# Side-chain changes in a minibinder against an XRE family regulator

The target is an XRE family transcriptional regulator from Campylobacterales, or possibly one domain of it: MHILNDLTPAELENFYRDIGKNVKNARKEKKISQMQLALAIGHNSVGHIAKAELYKYEKHFSLEQLFKISRILDISLHDLIPE

The starting design is a 94-residue minibinder: GLDLSIPPGERADRTEVLRERYEDLQEVKKALKKKLKAAPGFSRAERRAFRKFLRRLKKETKEILDEADAVGGLSEAQVADARRIRRAAIRALQ

The two are predicted to dock like this:
Amino acid sequence: MHILNDLTPAELENFYRDIGKNVKNARKEKKISQMQLALAIGHNSVGHIAKAELYKYEKHFSLEQLFKISRILDISLHDLIPE
Amino acid sequence: GLDLSIPPGERADRTEVLRERYEDLQEVKKALKKKLKAAPGFSRAERRAFRKFLRRLKKETKEILDEADAVGGLSEAQVADARRIRRAAIRALQ
Repeated sequence: MHILNDLTPAELENFYRDIGKNVKNARKEKKISQMQLALAIGHNSVGHIAKAELYKYEKHFSLEQLFKISRILDISLHDLIPE
Repeated sequence: GLDLSIPPGERADRTEVLRERYEDLQEVKKALKKKLKAAPGFSRAERRAFRKFLRRLKKETKEILDEADAVGGLSEAQVADARRIRRAAIRALQ
């Protein structure tokens, strides 16, 4: 009963922030700009990507977006999801 | 000009995002130079992709400039740089 009661808003926020950080790091390693990533995804604005990488305004990457990003960057989805 | 109604915490967050977008624009500028050099040899498909890149670059530079006007956070030199990149994109689309 109490397992979910131990998940704080801060822990969830940190999870999304770490995912955003992983996307940013992986993208920069491949020398791909936010604009180039937005073009490759086909429907995300550069502003959304920038916010989601920093987890600003509670913007985060959806699982679908992370899957697409892993394919575009030619990396494992596991590289984007924190342990 | 500066939008003084923006709460200070929001201004700080928007400034951080703006600076990341501007820094990232430097990689796009390199890509633009490379594409402009290669453009005479582009196939029909490559020309379509290049025009899509230019339209997106035009939009991105406008968003950066509008945000910089509202929240500040970029120097006059950085604003001028973003304007030059935008004009280069516009010229290439003509």

All structures and binding effects described here are computed, and none has been measured.

The site is mostly helical. In the starting model, binder helix 1 runs past the target's basic Lys24, Arg27 and Lys56, its polar Ser33 and Gln34, and its nonpolar Ala50 and Leu54. Binder helix 2 covers a hydrophobic patch formed by target Met35, Leu39 and Val46. Each step is made on the running best and compared with it.

## Step 1: E20D

Shortening this helix 1 acid with E20D gives a predicted gain. Binder Glu20 forms a salt bridge with target Lys24. Asp20 keeps it, adds a hydrogen bond to target Gln34 and rests against target Leu54, which binder Glu16 stops touching. The shorter side chain probably fits well enough to offset the nearby negative charge of target Glu53. E20D is carried forward.

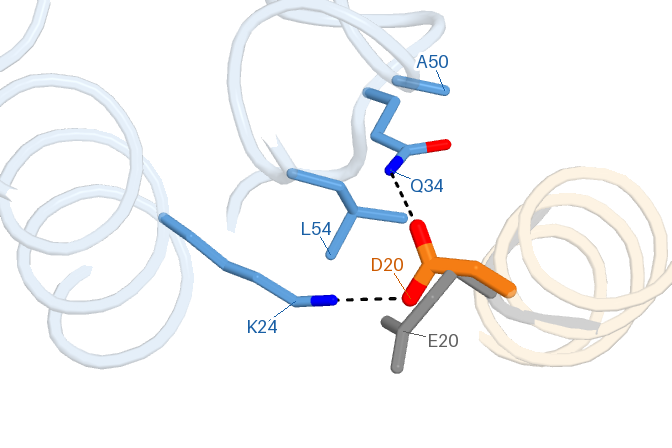
E20D, with the old side chain in gray, the new one in orange, and target Lys24, Gln34, Ala50 and Leu54 in blue. The close-ups each come from a single predicted structure, whose polar contacts are dashed; a bond that most other predictions lack is treated as absent in the text.

## Step 2: V28Y

V28Y is predicted to weaken binding greatly. Binder Val28, on helix 1, sits against target Met35, whereas the tyrosine variant cannot be placed reliably on the target. A large aromatic ring may simply not fit here.

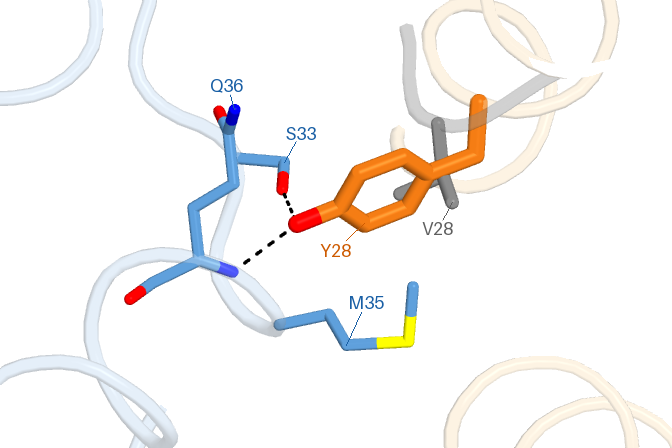
V28Y beside target Ser33, Met35 and Gln36.

## Step 3: E60V

E60V, on helix 2, brings a large predicted loss. Binder Glu60 lies against target Val46, so a hydrophobic replacement looks reasonable, yet no dependable complex emerges. The original contact does not explain why glutamate matters so much.

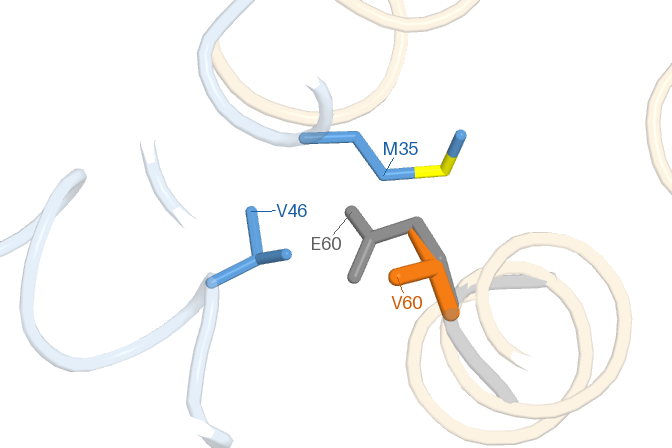
E60V overlaid on the earlier design's pose, with target Met35 and Val46.

## Step 4: E10G/K52A/L57F

The E10G/K52A/L57F variant underperforms badly in silico. In the running best, Glu10 grazes target Tyr57, Lys52 meets target Leu39, and Leu57 meets target Met35. The variant's binding mode is uncertain. Glycine could loosen helix 1, alanine could give up packing and phenylalanine could crowd the patch, but these effects cannot be separated.

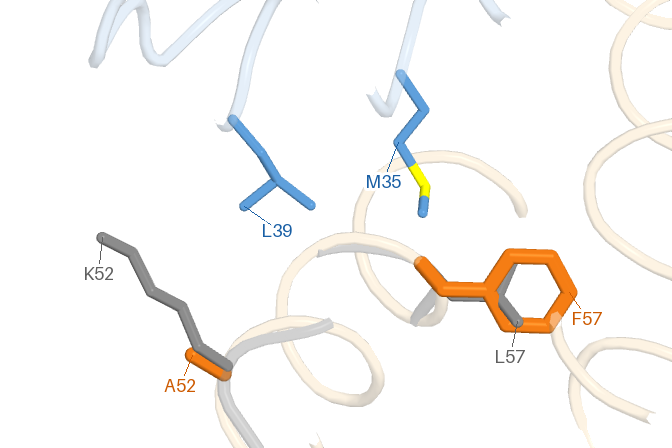
L57F and K52A superimposed on the earlier pose, near target Met35 and Leu39.

## Step 5: R56A

With R56A, predicted binding is improved. Binder Arg56, on helix 2, contacts target Met35 and Leu39, and Ala56 still reaches both. A methyl group plausibly suits this nonpolar patch better than a long, flexible, charged chain, and alanine also favors helices. The running best now carries E20D/R56A.

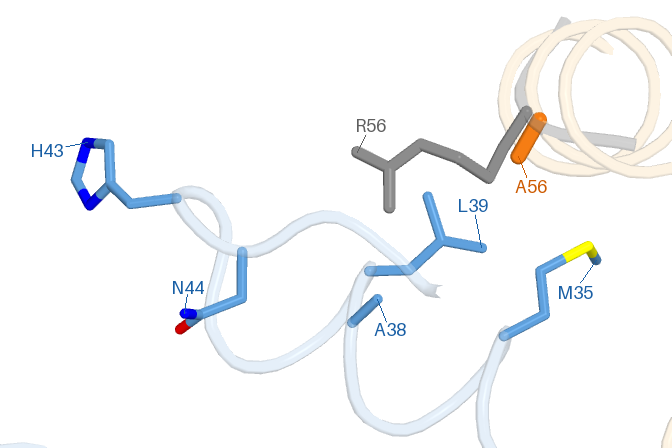
R56A among target Met35, Ala38, Leu39, His43 and Asn44.

## Step 6: R21A

The R21A variant is expected to be a much weaker binder. Binder Arg21 extends from helix 1 onto target Gly47 and Ala50, and with alanine the model finds no convincing arrangement. Such small target residues probably leave room that only a long side chain can fill.

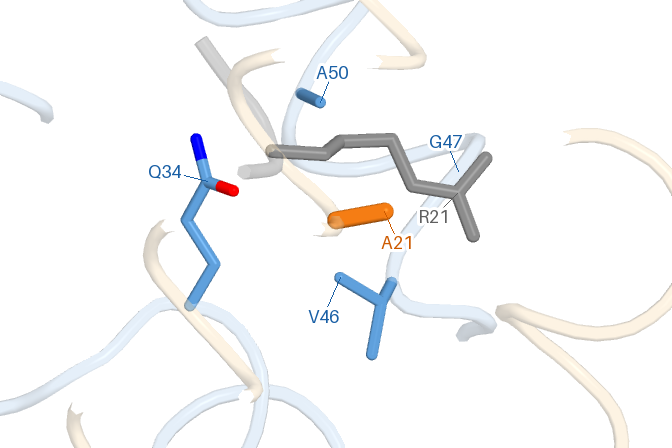
R21A placed on the earlier pose, with target Gln34, Val46, Gly47 and Ala50.

## Step 7: E16Q

E16Q reduces predicted binding. On helix 1, binder Glu16 makes a salt bridge with target Lys56. Neutral Gln16 makes a hydrogen bond instead and touches target Leu54, while binder Asp20 loses its own contact with that leucine. The lost charge pair and the shifted packing may contribute together, though neither is established as the cause.

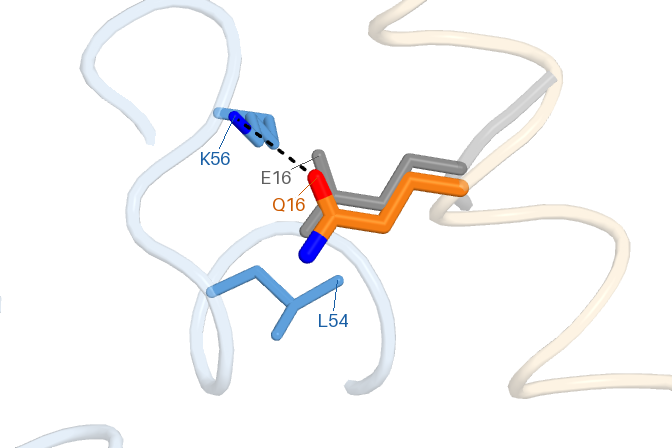
E16Q next to target Leu54 and Lys56.

## Step 8: A31Q

Predicted binding is essentially unchanged by A31Q. Binder Ala31, on helix 1, only brushes target Gln36, while Gln31 lies against it and forms a hydrogen bond. At the interface edge, that bond may merely replace one with water. Ala31 stays.

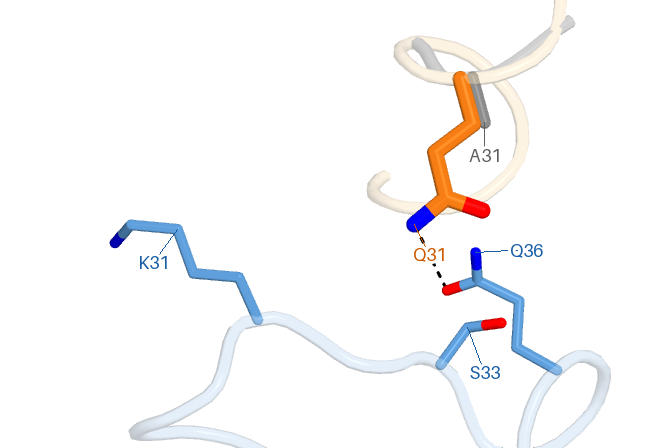
A31Q with target Lys31, Ser33 and Gln36.

## Step 9: E16I

E16I performs about as well as the running best in silico. The salt bridge from binder Glu16 to target Lys56 gives way to isoleucine packing against the same lysine. Nonpolar contact may compensate, so charge loss alone cannot explain the glutamine result. Glu16 is retained.

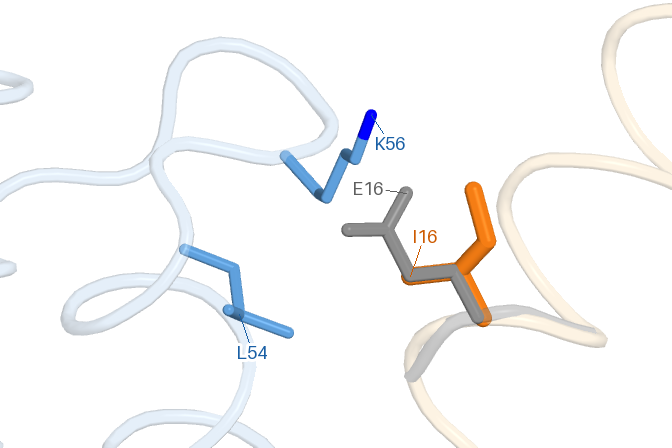
E16I alongside target Leu54 and Lys56.

## Step 10: E60R

E60R is predicted to weaken binding sharply. Binder Glu60 touches target Val46, but the arginine variant has no trustworthy bound model. Since both a short nonpolar residue and a long positive one fare poorly, glutamate's charge or shape may be what counts.

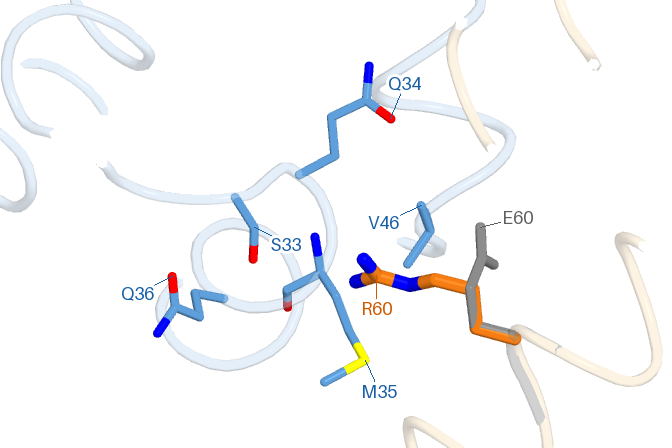
E60R mapped onto the earlier pose, with target Ser33, Gln34, Met35, Gln36 and Val46.

## Step 11: D13F/K52V/F53I

A large predicted loss follows D13F/K52V/F53I. Binder Asp13, on helix 1, forms a salt bridge with target Lys56 and touches target Tyr57. On helix 2, Lys52 and Phe53 cover target Leu39 and Met35, respectively. The variant's placement is too uncertain to assign new contacts. Removing a charge pair could hurt, as could introducing two beta-branched residues into a helix.

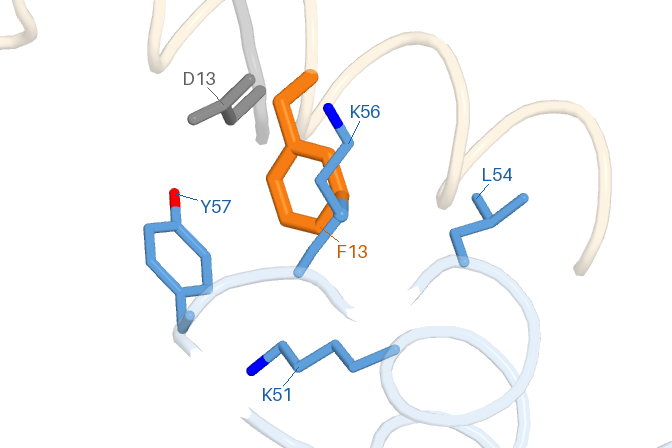
D13F near target Lys51, Leu54, Lys56 and Tyr57.

## Step 12: D24S

D24S leaves predicted binding about the same. Binder Asp24, on helix 1, pairs with target Arg27, touches target Ser33 and Gln34, and hydrogen-bonds to the latter's backbone. Ser24 keeps only the Gln34 interactions.

Elsewhere, binder Glu23 gains a salt bridge to target Lys28, and binder Glu16 and Glu27 settle against target Leu54 and Ser33, respectively. Binder Asp20 loses its contacts with target Gln34 and Leu54 but escapes the like charge of target Glu53. These shifts seem to cancel, and Asp24 stays.

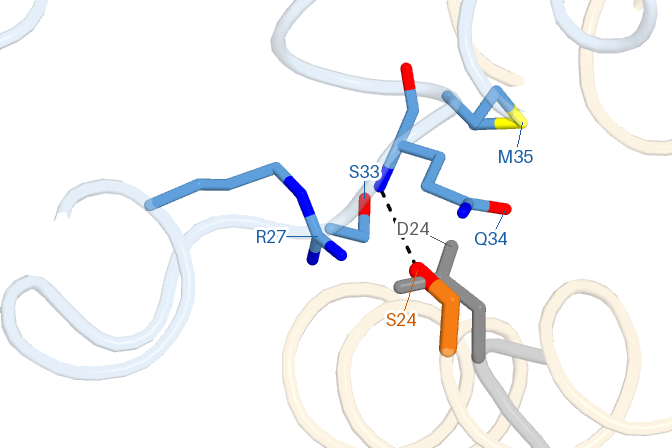
D24S facing target Arg27, Ser33, Gln34 and Met35.

## Step 13: D24Q/K52V/E60S

Predicted binding is greatly reduced by D24Q/K52V/E60S. The changes replace the binder's partners for target Arg27, Leu39 and Val46, and no clear docking results. Losing Glu60 is a likely contributor given the single changes there, although its share is not isolated.

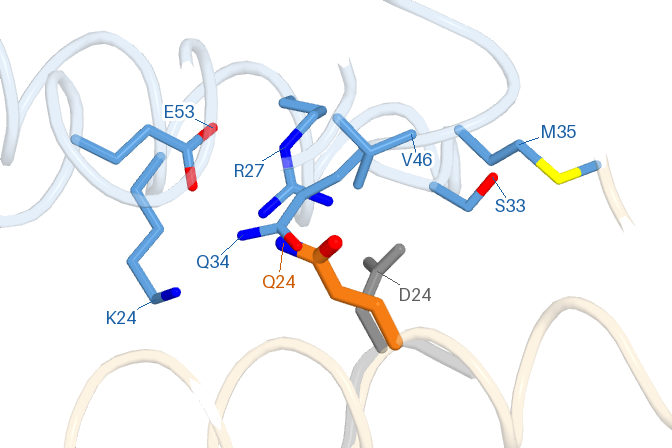
D24Q set on the earlier pose, with target residues including Arg27, Ser33 and Gln34.

## Step 14: R14I/D24S/E60V

R14I/D24S/E60V underperforms by a wide margin in silico. Binder Arg14, on helix 1, meets target Tyr57 through packing and a backbone hydrogen bond, while Asp24 and Glu60 engage target Arg27 and Val46. The variant's contacts cannot be read reliably. D24S alone is neutral and E60V alone is very costly, so this result says little about R14I.

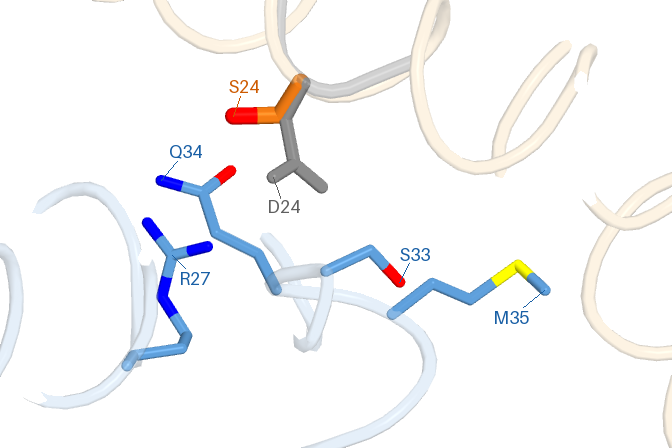
D24S overlaid on the earlier pose, beside target Arg27, Ser33, Gln34 and Met35.

## Step 15: F53K/A56G/E60I

The F53K/A56G/E60I variant is expected to be a far weaker binder. The original helix 2 residues together cover target Met35, Leu39 and Val46, and their replacements yield no credible complex. Charge beside the methionine, a helix loosened by glycine and the missing glutamate are all possible causes.

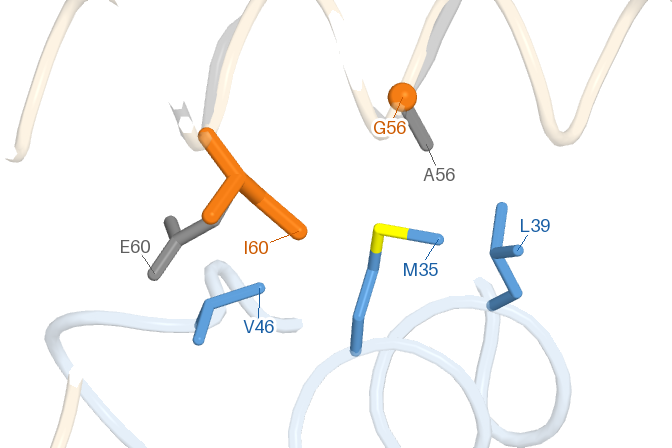
A56G and E60I superimposed on the earlier pose, with target Met35, Leu39 and Val46.

## Step 16: D20S/E27L/V28D

D20S/E27L/V28D, all on helix 1, is predicted to strengthen binding. Binder Ser20 keeps the hydrogen bond to target Gln34 and gives up contact with target Lys24 and Leu54, but no longer puts a negative charge near target Glu53. Where binder Glu27 only skims target Ser33, Leu27 lies against both Ser33 and target Lys31. Binder Asp28, close to valine in size, preserves the contact with target Met35 and adds hydrogen bonds to target Ser33 and Gln36.

Nearby, binder Glu16 regains target Leu54, binder Arg21 reaches target Val46, and binder Asp24 adds a salt bridge to target Lys28. The backbone hydrogen bond between binder Arg14 and target Tyr57 disappears. Less repulsion and a closer fit around target Ser33 may explain the gain, but no single change can take the credit. All three are kept.

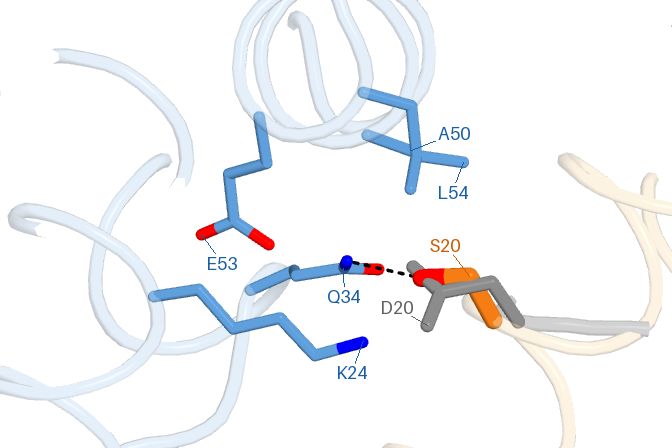
D20S with target Lys24, Gln34, Ala50, Glu53 and Leu54.

## The best design and what the target favors

The best design overall carries E20S/E27L/V28D/R56A relative to the start: GLDLSIPPGERADRTEVLRSRYEDLQLDKKALKKKLKAAPGFSRAERRAFRKFLRALKKETKEILDEADAVGGLSEAQVADARRIRRAAIRALQ

It is expected to be a much stronger binder than the starting design, and its interface is modelled with confidence.

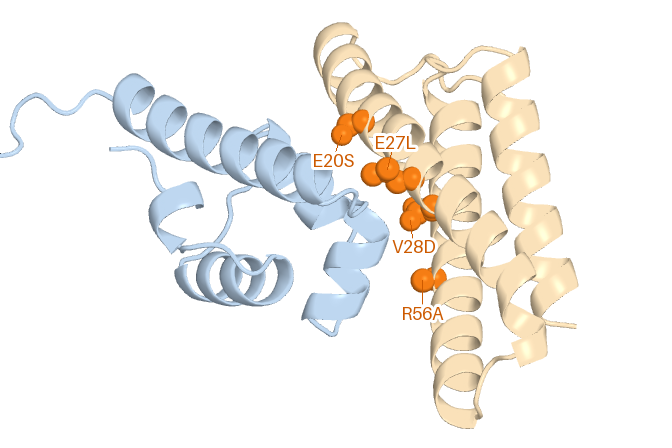
The whole final complex, with the target in pale blue, the binder in pale orange and side chains that differ from the start as orange spheres.

On binder helix 1, the predictions favor a largely polar face. Asp13 and Glu16 pair with target Lys56, and Asp24 with target Arg27 and Lys28, although Ile16 or Ser24 does about as well. Binder position 20 suits a short hydrogen-bonding partner for target Gln34, while position 21 favors arginine's reach. Binder Leu27 and a compact Asp28, tested together with Ser20, suit the surface around target Ser33.

On binder helix 2, the predictions favor covering target Met35 and Leu39 with Phe53, Leu57, a small Ala56 and the long chain of Lys52, while keeping Glu60 against target Val46. The clearest things they advise against in the binder are a bulky ring at position 28, trimming Arg21 to alanine and replacing Glu60.